User: Which surface of the target does this 79-residue minibinder cover?

Target: MSWKLFIDDDCDGARNPAISVEDGGWRRRMNLPSSVPETAYLGDWVLARSADEAIAIVEELGMPSFISFDHDLGDGKDAIAVAHWLIERDMDGAPFPADFAFEVHSGNPIGRANIRGLIDNYLEFKARNAAPGNGP

Starting binder: MKDRYFFARIPLKDGKEELDVKVFKLNEKGKALFLFTSHTGRKAVYFFEDGEFIPLNEDDEFKEYFEELKKFAKEFLKQ

A model of the two together, with the target as the first chain:
Amino acid sequence: MSWKLFIDDDCDGARNPAISVEDGGWRRRMNLPSSVPETAYLGDWVLARSADEAIAIVEELGMPSFISFDHDLGDGKDAIAVAHWLIERDMDGAPFPADFAFEVHSGNPIGRANIRGLIDNYLEFKARNAAPGNGP
Amino acid sequence: MKDRYFFARIPLKDGKEELDVKVFKLNEKGKALFLFTSHTGRKAVYFFEDGEFIPLNEDDEFKEYFEELKKFAKEFLKQ
Repeated sequence: MSWKLFIDDDCDGARNPAISVEDGGWRRRMNLPSSVPETAYLGDWVLARSADEAIAIVEELGMPSFISFDHDLGDGKDAIAVAHWLIERDMDGAPFPADFAFEVHSGNPIGRANIRGLIDNYLEFKARNAAPGNGP
Repeated sequence: MKDRYFFARIPLKDGKEELDVKVFKLNEKGKALFLFTSHTGRKAVYFFEDGEFIPLNEDDEFKEYFEELKKFAKEFLKQ
């Protein structure tokens, strides 16, 4: 079953993806570039208000097809902790879905680059070096 | 011969601290990803390629041990 995870400690209002896409102006409210397609933010959302809540949801439901990360979660653990946990999960044998995608809806450009870089670099390094013609 | 995932522990500061390490060998050419976890649950991911040891994220706790972690990675990959 395809579902999406929205991680944000303030997701009950204008940043709630279940409401925001229909209302217009949603990319600006979520600090998303204009290039992000509307289809990325449509669908069935599950909301998590902390890193620990996001991890518990993935443990219960399995991997979503899409994650939208906020950087600052307000309670000692930033969203990057979820990204690290997902990478460890992948290394432990529960892989990212083949159609997995994500965005970072943070106004913090350093936090956005850190989460984006971590996941993108991890998956790219794995895939590039695991290709049949160049792999082990 | 198909096992590309490994687990190890690194003693630091003369054995007074330990890190858990998970390794994914990307190929036989000595490229690999390393996931380090401290006893406090902090994590960092590094890529090793062509003698370069590159963090995928920054963490102050792990910067202190950079040379020790790089040495571990080099020794691990020479096996």

Model: It covers a helical face of a cyclic-phosphate processing receiver domain-containing protein from the Rhizobium/Agrobacterium group. The binder's strands and loops lie across two target stretches, His84 to Asp92 and Leu118 to Asn129. All structures and binding effects here are computed, not measured.

User: Should the Leu33Asn design bind worse than our template, the starting binder?

Model: Yes, it is predicted to bind far worse. Leu33, on the binder's third strand, rests against target Tyr122 and Phe125. With asparagine, no reliable binding arrangement emerges, perhaps because a polar amide suits those aromatic rings poorly.

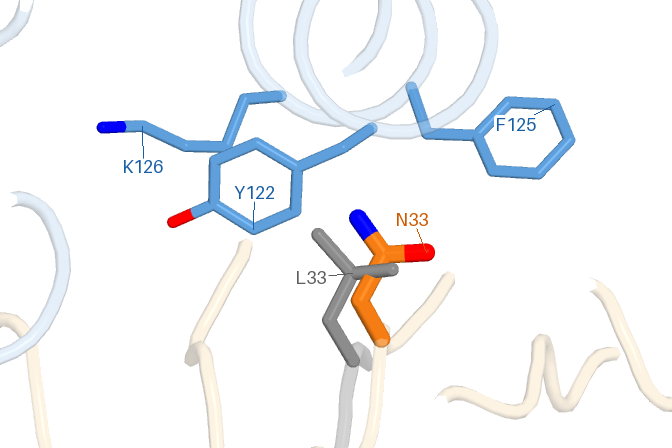
Leu33Asn overlaid on the template's pose, with the old side chain gray, the new one orange, and target Tyr122, Phe125 and Lys126 blue. The close-ups each come from a single predicted structure, whose polar contacts are dashed; the discussion ignores those that don't recur across predictions.

User: Does Arg4Glu enhance affinity over the template?

Model: No, predicted affinity is comparable. Arg4, on the binder's first strand, only grazes target Ala130, and glutamate finds no lasting partner, so this charge seems to matter little.

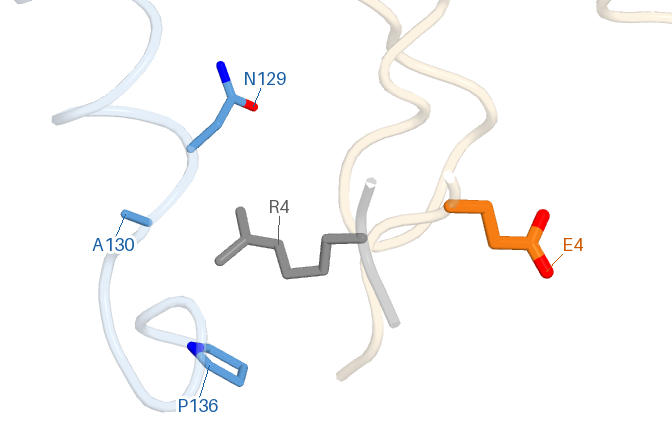
Arg4Glu with target Asn129, Ala130 and Pro136.

User: Could Glu28Leu boost binding?

Model: No, it is expected to reduce binding sharply. Binder loop residue Glu28 has no stable contact with the target, yet the mutant cannot be placed confidently. The contacts don't explain this.

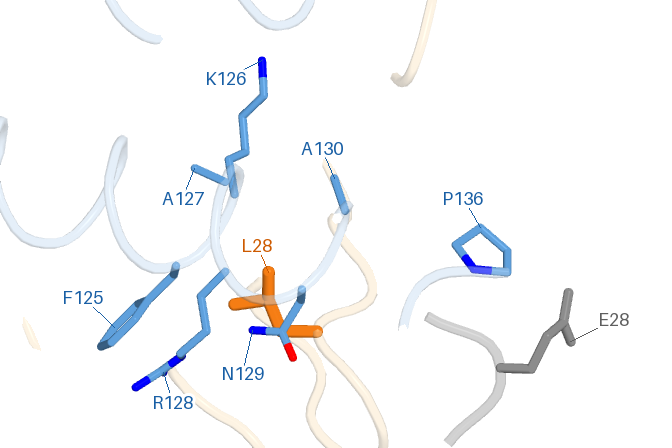
Glu28Leu overlaid on the template's pose, with target Phe125 through Ala130.

User: Suppose Val45Gly and Asn57Tyr were present. Would this be a poorer binder?

Model: Yes, a far poorer one in the predictions, with no dependable pose. In the template, fourth-strand Val45 touches target Ile87 and Leu118, while loop residue Asn57 hydrogen-bonds to target His84. Glycine removes hydrophobic bulk and tyrosine may crowd the loop, but their effects cannot be separated.

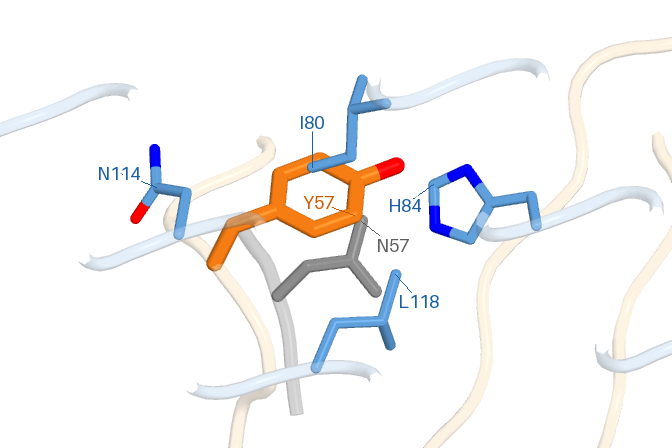
Asn57Tyr overlaid on the template's pose, with target Ile80, His84, Asn114 and Leu118.

User: If Leu56Gly were adopted, would it be worth keeping?

Model: Yes, predicted binding improves, and this design becomes the template. The binder's loop leucine lies against target Asn121, Tyr122 and Phe125; glycine instead hydrogen-bonds to Asn121 through its backbone. Binder Phe47 gains contact with target Asn121 and Tyr122, and binder Tyr5 hydrogen-bonds to target Asp92. Removing the side chain may let the loop and its neighbours settle closer.

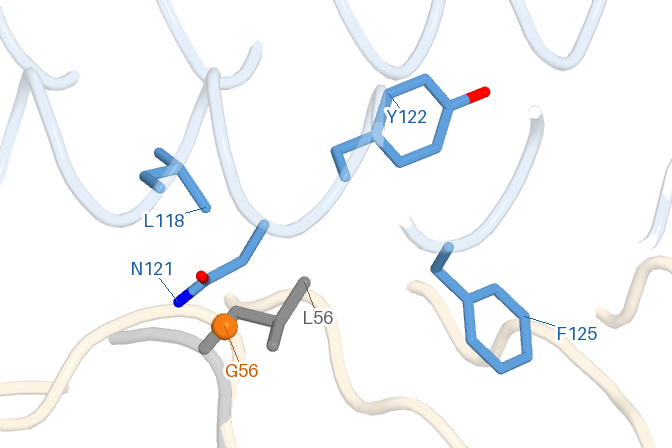
Leu56Gly with target Leu118, Asn121, Tyr122 and Phe125.

User: If we introduce Glu49Arg, should we expect improvement?

Model: No, expect a large decline. Glu49, on the binder's fourth strand, forms a salt bridge with target Arg128. Arginine still touches target Phe125 but puts a positive charge beside Arg128, as binder Lys31 now does too. Repulsion probably replaces attraction.

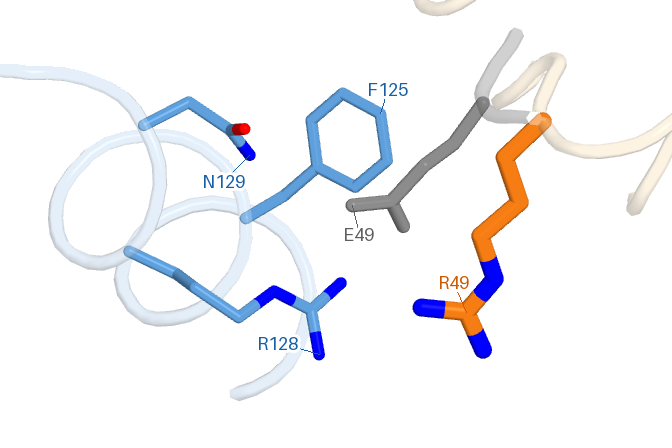
Glu49Arg with target Phe125, Arg128 and Asn129.

User: Should the Phe7Arg design bind worse than the template?

Model: No, it is predicted to bind about equally well. Neither side chain holds a target contact from this first-strand position.

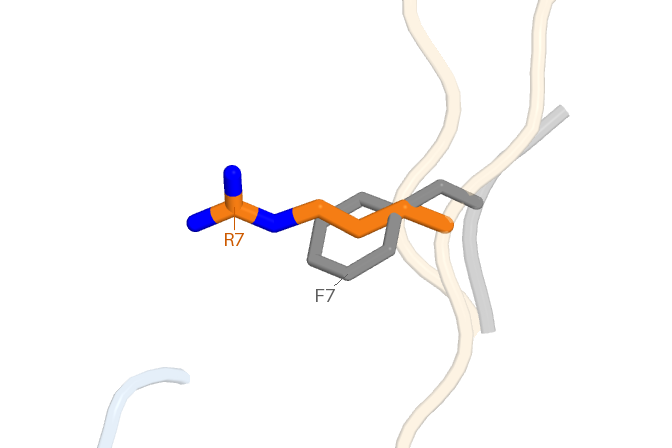
Phe7Arg, with no target residue near enough to draw.

User: Do Lys22Arg and Phe47Gln together enhance affinity?

Model: No, computed affinity is greatly diminished, and the pose is uncertain. The binder's second-strand Lys22 forms salt bridges with target Glu88 and Asp92, and its fourth-strand Phe47 nestles against target Asn121, Tyr122 and Phe125. Arginine keeps the charge but alters its geometry, while glutamine gives up the ring. Either or both could be responsible.

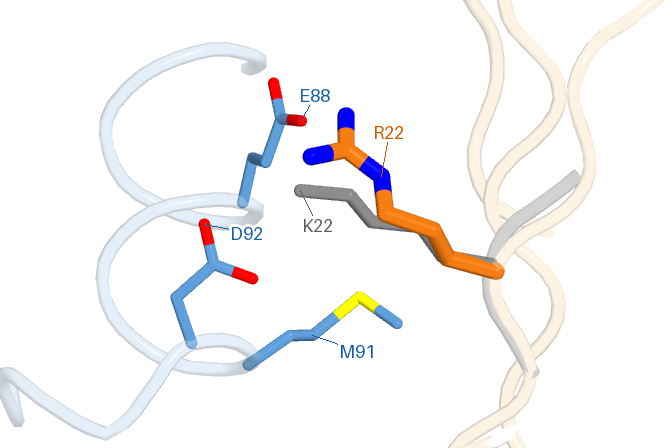
Lys22Arg overlaid on the template's pose, with target Glu88, Met91 and Asp92.

User: Could Tyr5Arg boost binding?

Model: No, modelled binding stays level. The binder's first-strand tyrosine touches target Met91 and hydrogen-bonds to Asp92, whereas arginine only brushes Asp92. Those tyrosine contacts appear dispensable.

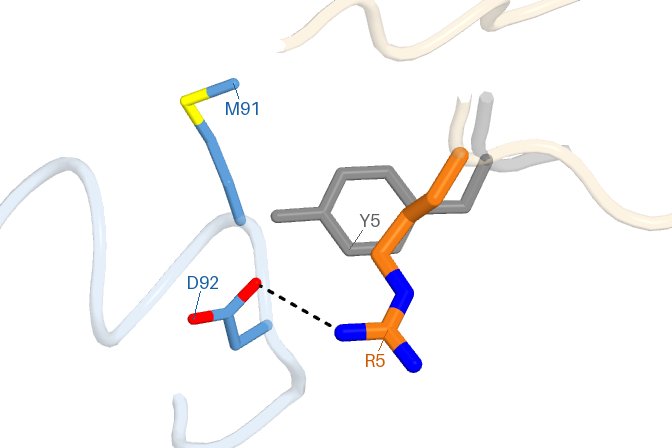
Tyr5Arg with target Met91 and Asp92.

User: Suppose Lys31Ser were present. Would this be a poorer binder?

Model: No, it is predicted to be a better one, and becomes the template, keeping Gly56. Both residues hydrogen-bond from this binder loop to target Asn129, but serine also fits against it. Binder Asn27 gains a hydrogen bond to Asn129, and binder Glu49 now leans on target Arg128. A short, neutral side chain may sit more easily near that positive charge.

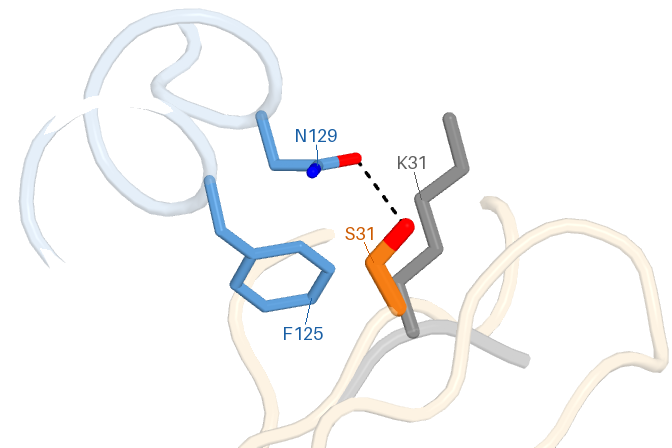
Lys31Ser with target Phe125 and Asn129.

User: If Gly56Leu were adopted, would it be worth keeping?

Model: No, predicted binding declines. The restored leucine touches target Leu118, Asn121, Tyr122 and Phe125, but the backbone hydrogen bond to Asn121 disappears. Binder Leu26 and Leu33 also lose target Phe125, and binder Phe47 loses Asn121. Leucine seems to make its contacts at its neighbours' expense.

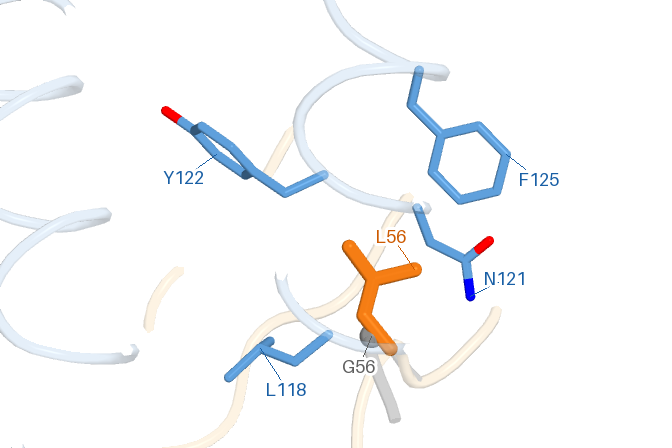
Gly56Leu with target Leu118, Asn121, Tyr122 and Phe125.

User: If we introduce Phe47Leu and Asn57Trp, should we expect improvement?

Model: No, expect a steep decline, with no convincing placement on the target. In the template, Phe47 meets target Asn121, Tyr122 and Phe125, and Asn57 lies against target Asn114 and Leu118. One side chain shrinks and the other grows; this design alone cannot show which matters.

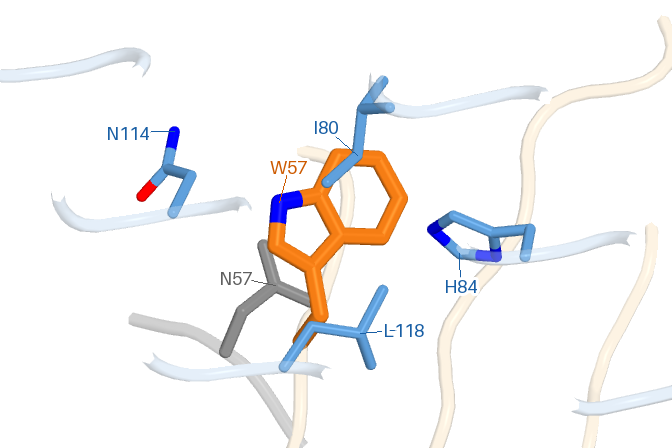
Asn57Trp with target Ile80, His84, Asn114 and Leu118.

User: Should the Lys22His design bind worse than the template?

Model: Yes, predicted binding is worse. Histidine, shorter and mostly uncharged, loses the binder's salt bridges to target Glu88 and Asp92 and makes no lasting contact in their place.

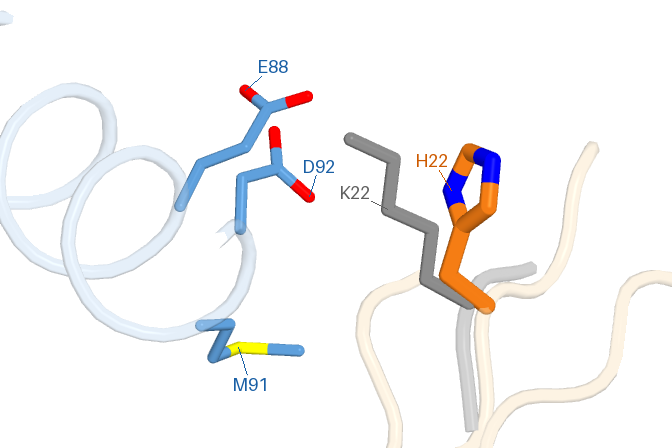
Lys22His with target Glu88, Met91 and Asp92.

User: Does Lys22Asn enhance affinity?

Model: No, predicted affinity is greatly diminished. Asparagine also loses both salt bridges and scarcely reaches target Glu88. Together with histidine, it suggests that this acidic pair wants a long, positive partner.

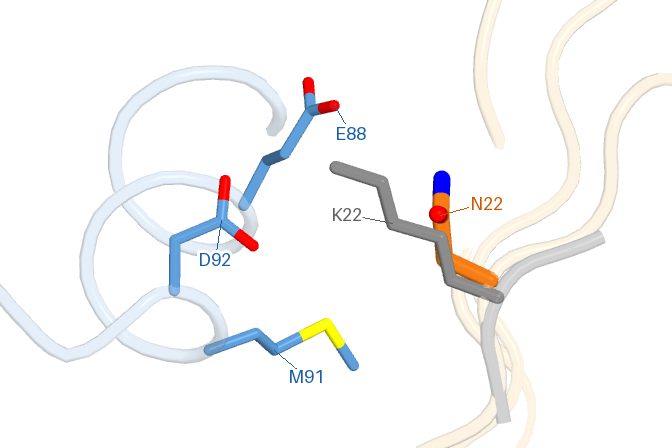
Lys22Asn with target Glu88, Met91 and Asp92.

User: Could Phe7Arg boost binding in the current template?

Model: No, computed binding again stays level. Neither side chain engages the target, and a new backbone hydrogen bond from binder Asp59 to target Asn114 brings no evident benefit.

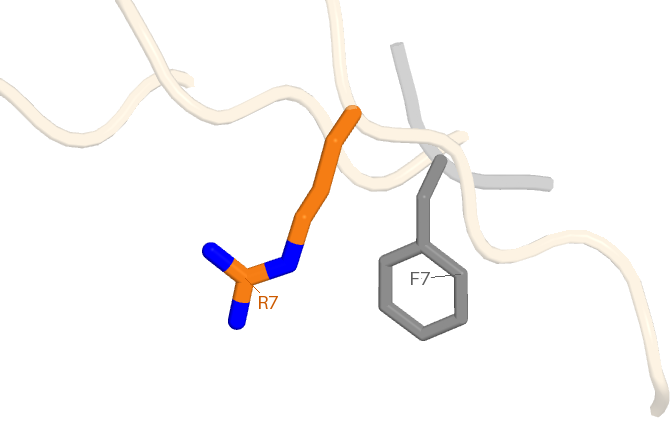
Phe7Arg, with no target residue within drawing range.

User: Suppose Phe47Leu were present alone. Would this be a poorer binder?

Model: No, it is predicted to be about as good, so the template stands. Leucine loses target Tyr122 but keeps Asn121 and Phe125, so a ring seems optional. That implicates Asn57Trp, alone or in combination, in the earlier pair's decline.

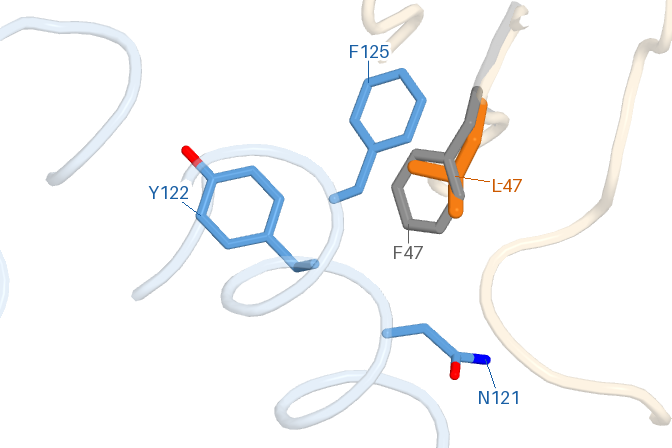
Phe47Leu with target Asn121, Tyr122 and Phe125.

User: If Lys2Ser and Phe24Leu were adopted, would they be worth keeping?

Model: Yes, predicted binding improves, and both join the template. Binder loop position 2 has no stable target contact either way. On the second strand, Phe24 only skims target Met91, whereas leucine fits against it, and binder Val45 regains target Ile87. Better hydrophobic fit is plausible, but neither mutation is tested alone.

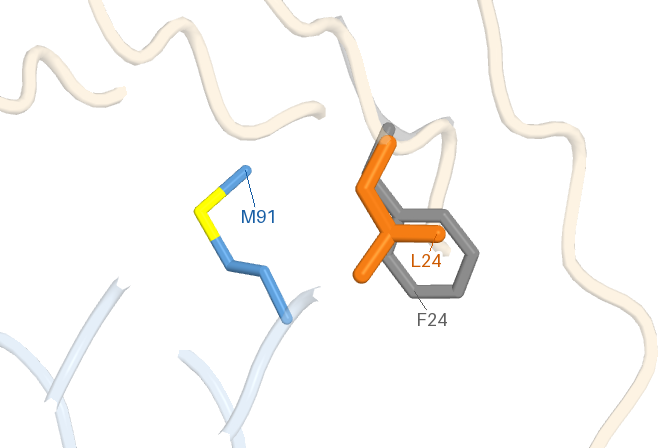
Phe24Leu with target Met91.

User: If we introduce Arg4Lys and Tyr5Leu, should we expect improvement?

Model: No, expect no meaningful change, so neither is kept. Binder position 4 still has no regular partner, and Leu5 trades tyrosine's hydrogen bond for glancing contact with target Met91 and Asp92. Binder Lys22 now presses against both, perhaps compensating.

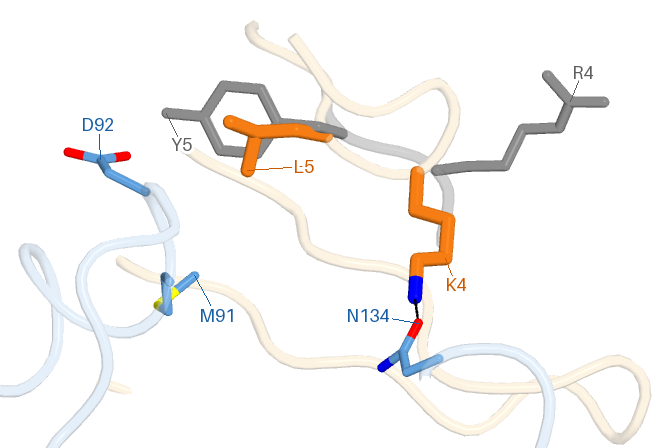
Tyr5Leu and Arg4Lys with target Met91, Asp92 and Asn134.

User: Which design is best overall?

Model: The one carrying Lys2Ser, Phe24Leu, Lys31Ser and Leu56Gly. It is predicted to bind far better than the start, with a confidently modelled interface.

Final binder: MSDRYFFARIPLKDGKEELDVKVLKLNEKGSALFLFTSHTGRKAVYFFEDGEFIPGNEDDEFKEYFEELKKFAKEFLKQ

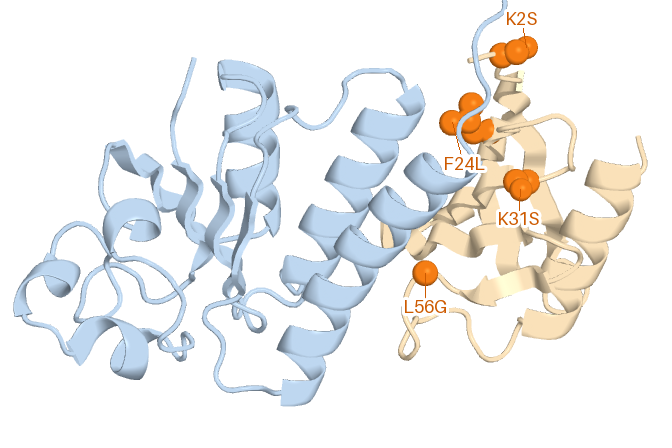
The final complex, with the target pale blue, the binder pale orange and the mutated side chains as orange spheres.

User: What does this target want from a binder?

Model: The predictions favor a hydrophobic centre with matched charges around it. Binder Leu24, Leu33, Leu35, Val45 and Phe47 cover target Ile87, Met91, Tyr122 and Phe125, and leucine also serves at 47. Binder Lys22 and Lys43 supply positive charge at target Glu88, with Lys22 also reaching Asp92, while binder Glu49 pairs with target Arg128. In the binder's loops, small residues are favored at two places: glycine at 56, against target Asn121, and serine at 31, against target Asn129.

On the binder, the predictions argue against asparagine at 33, short neutral residues at 22, positive charge at 49 and leucine at 56 or, for unexplained reasons, at 28. Large aromatics at 57 are suspect, though they appear only in paired mutations. Positions 4, 5 and 7 tolerate the substitutions tried but gain nothing from them.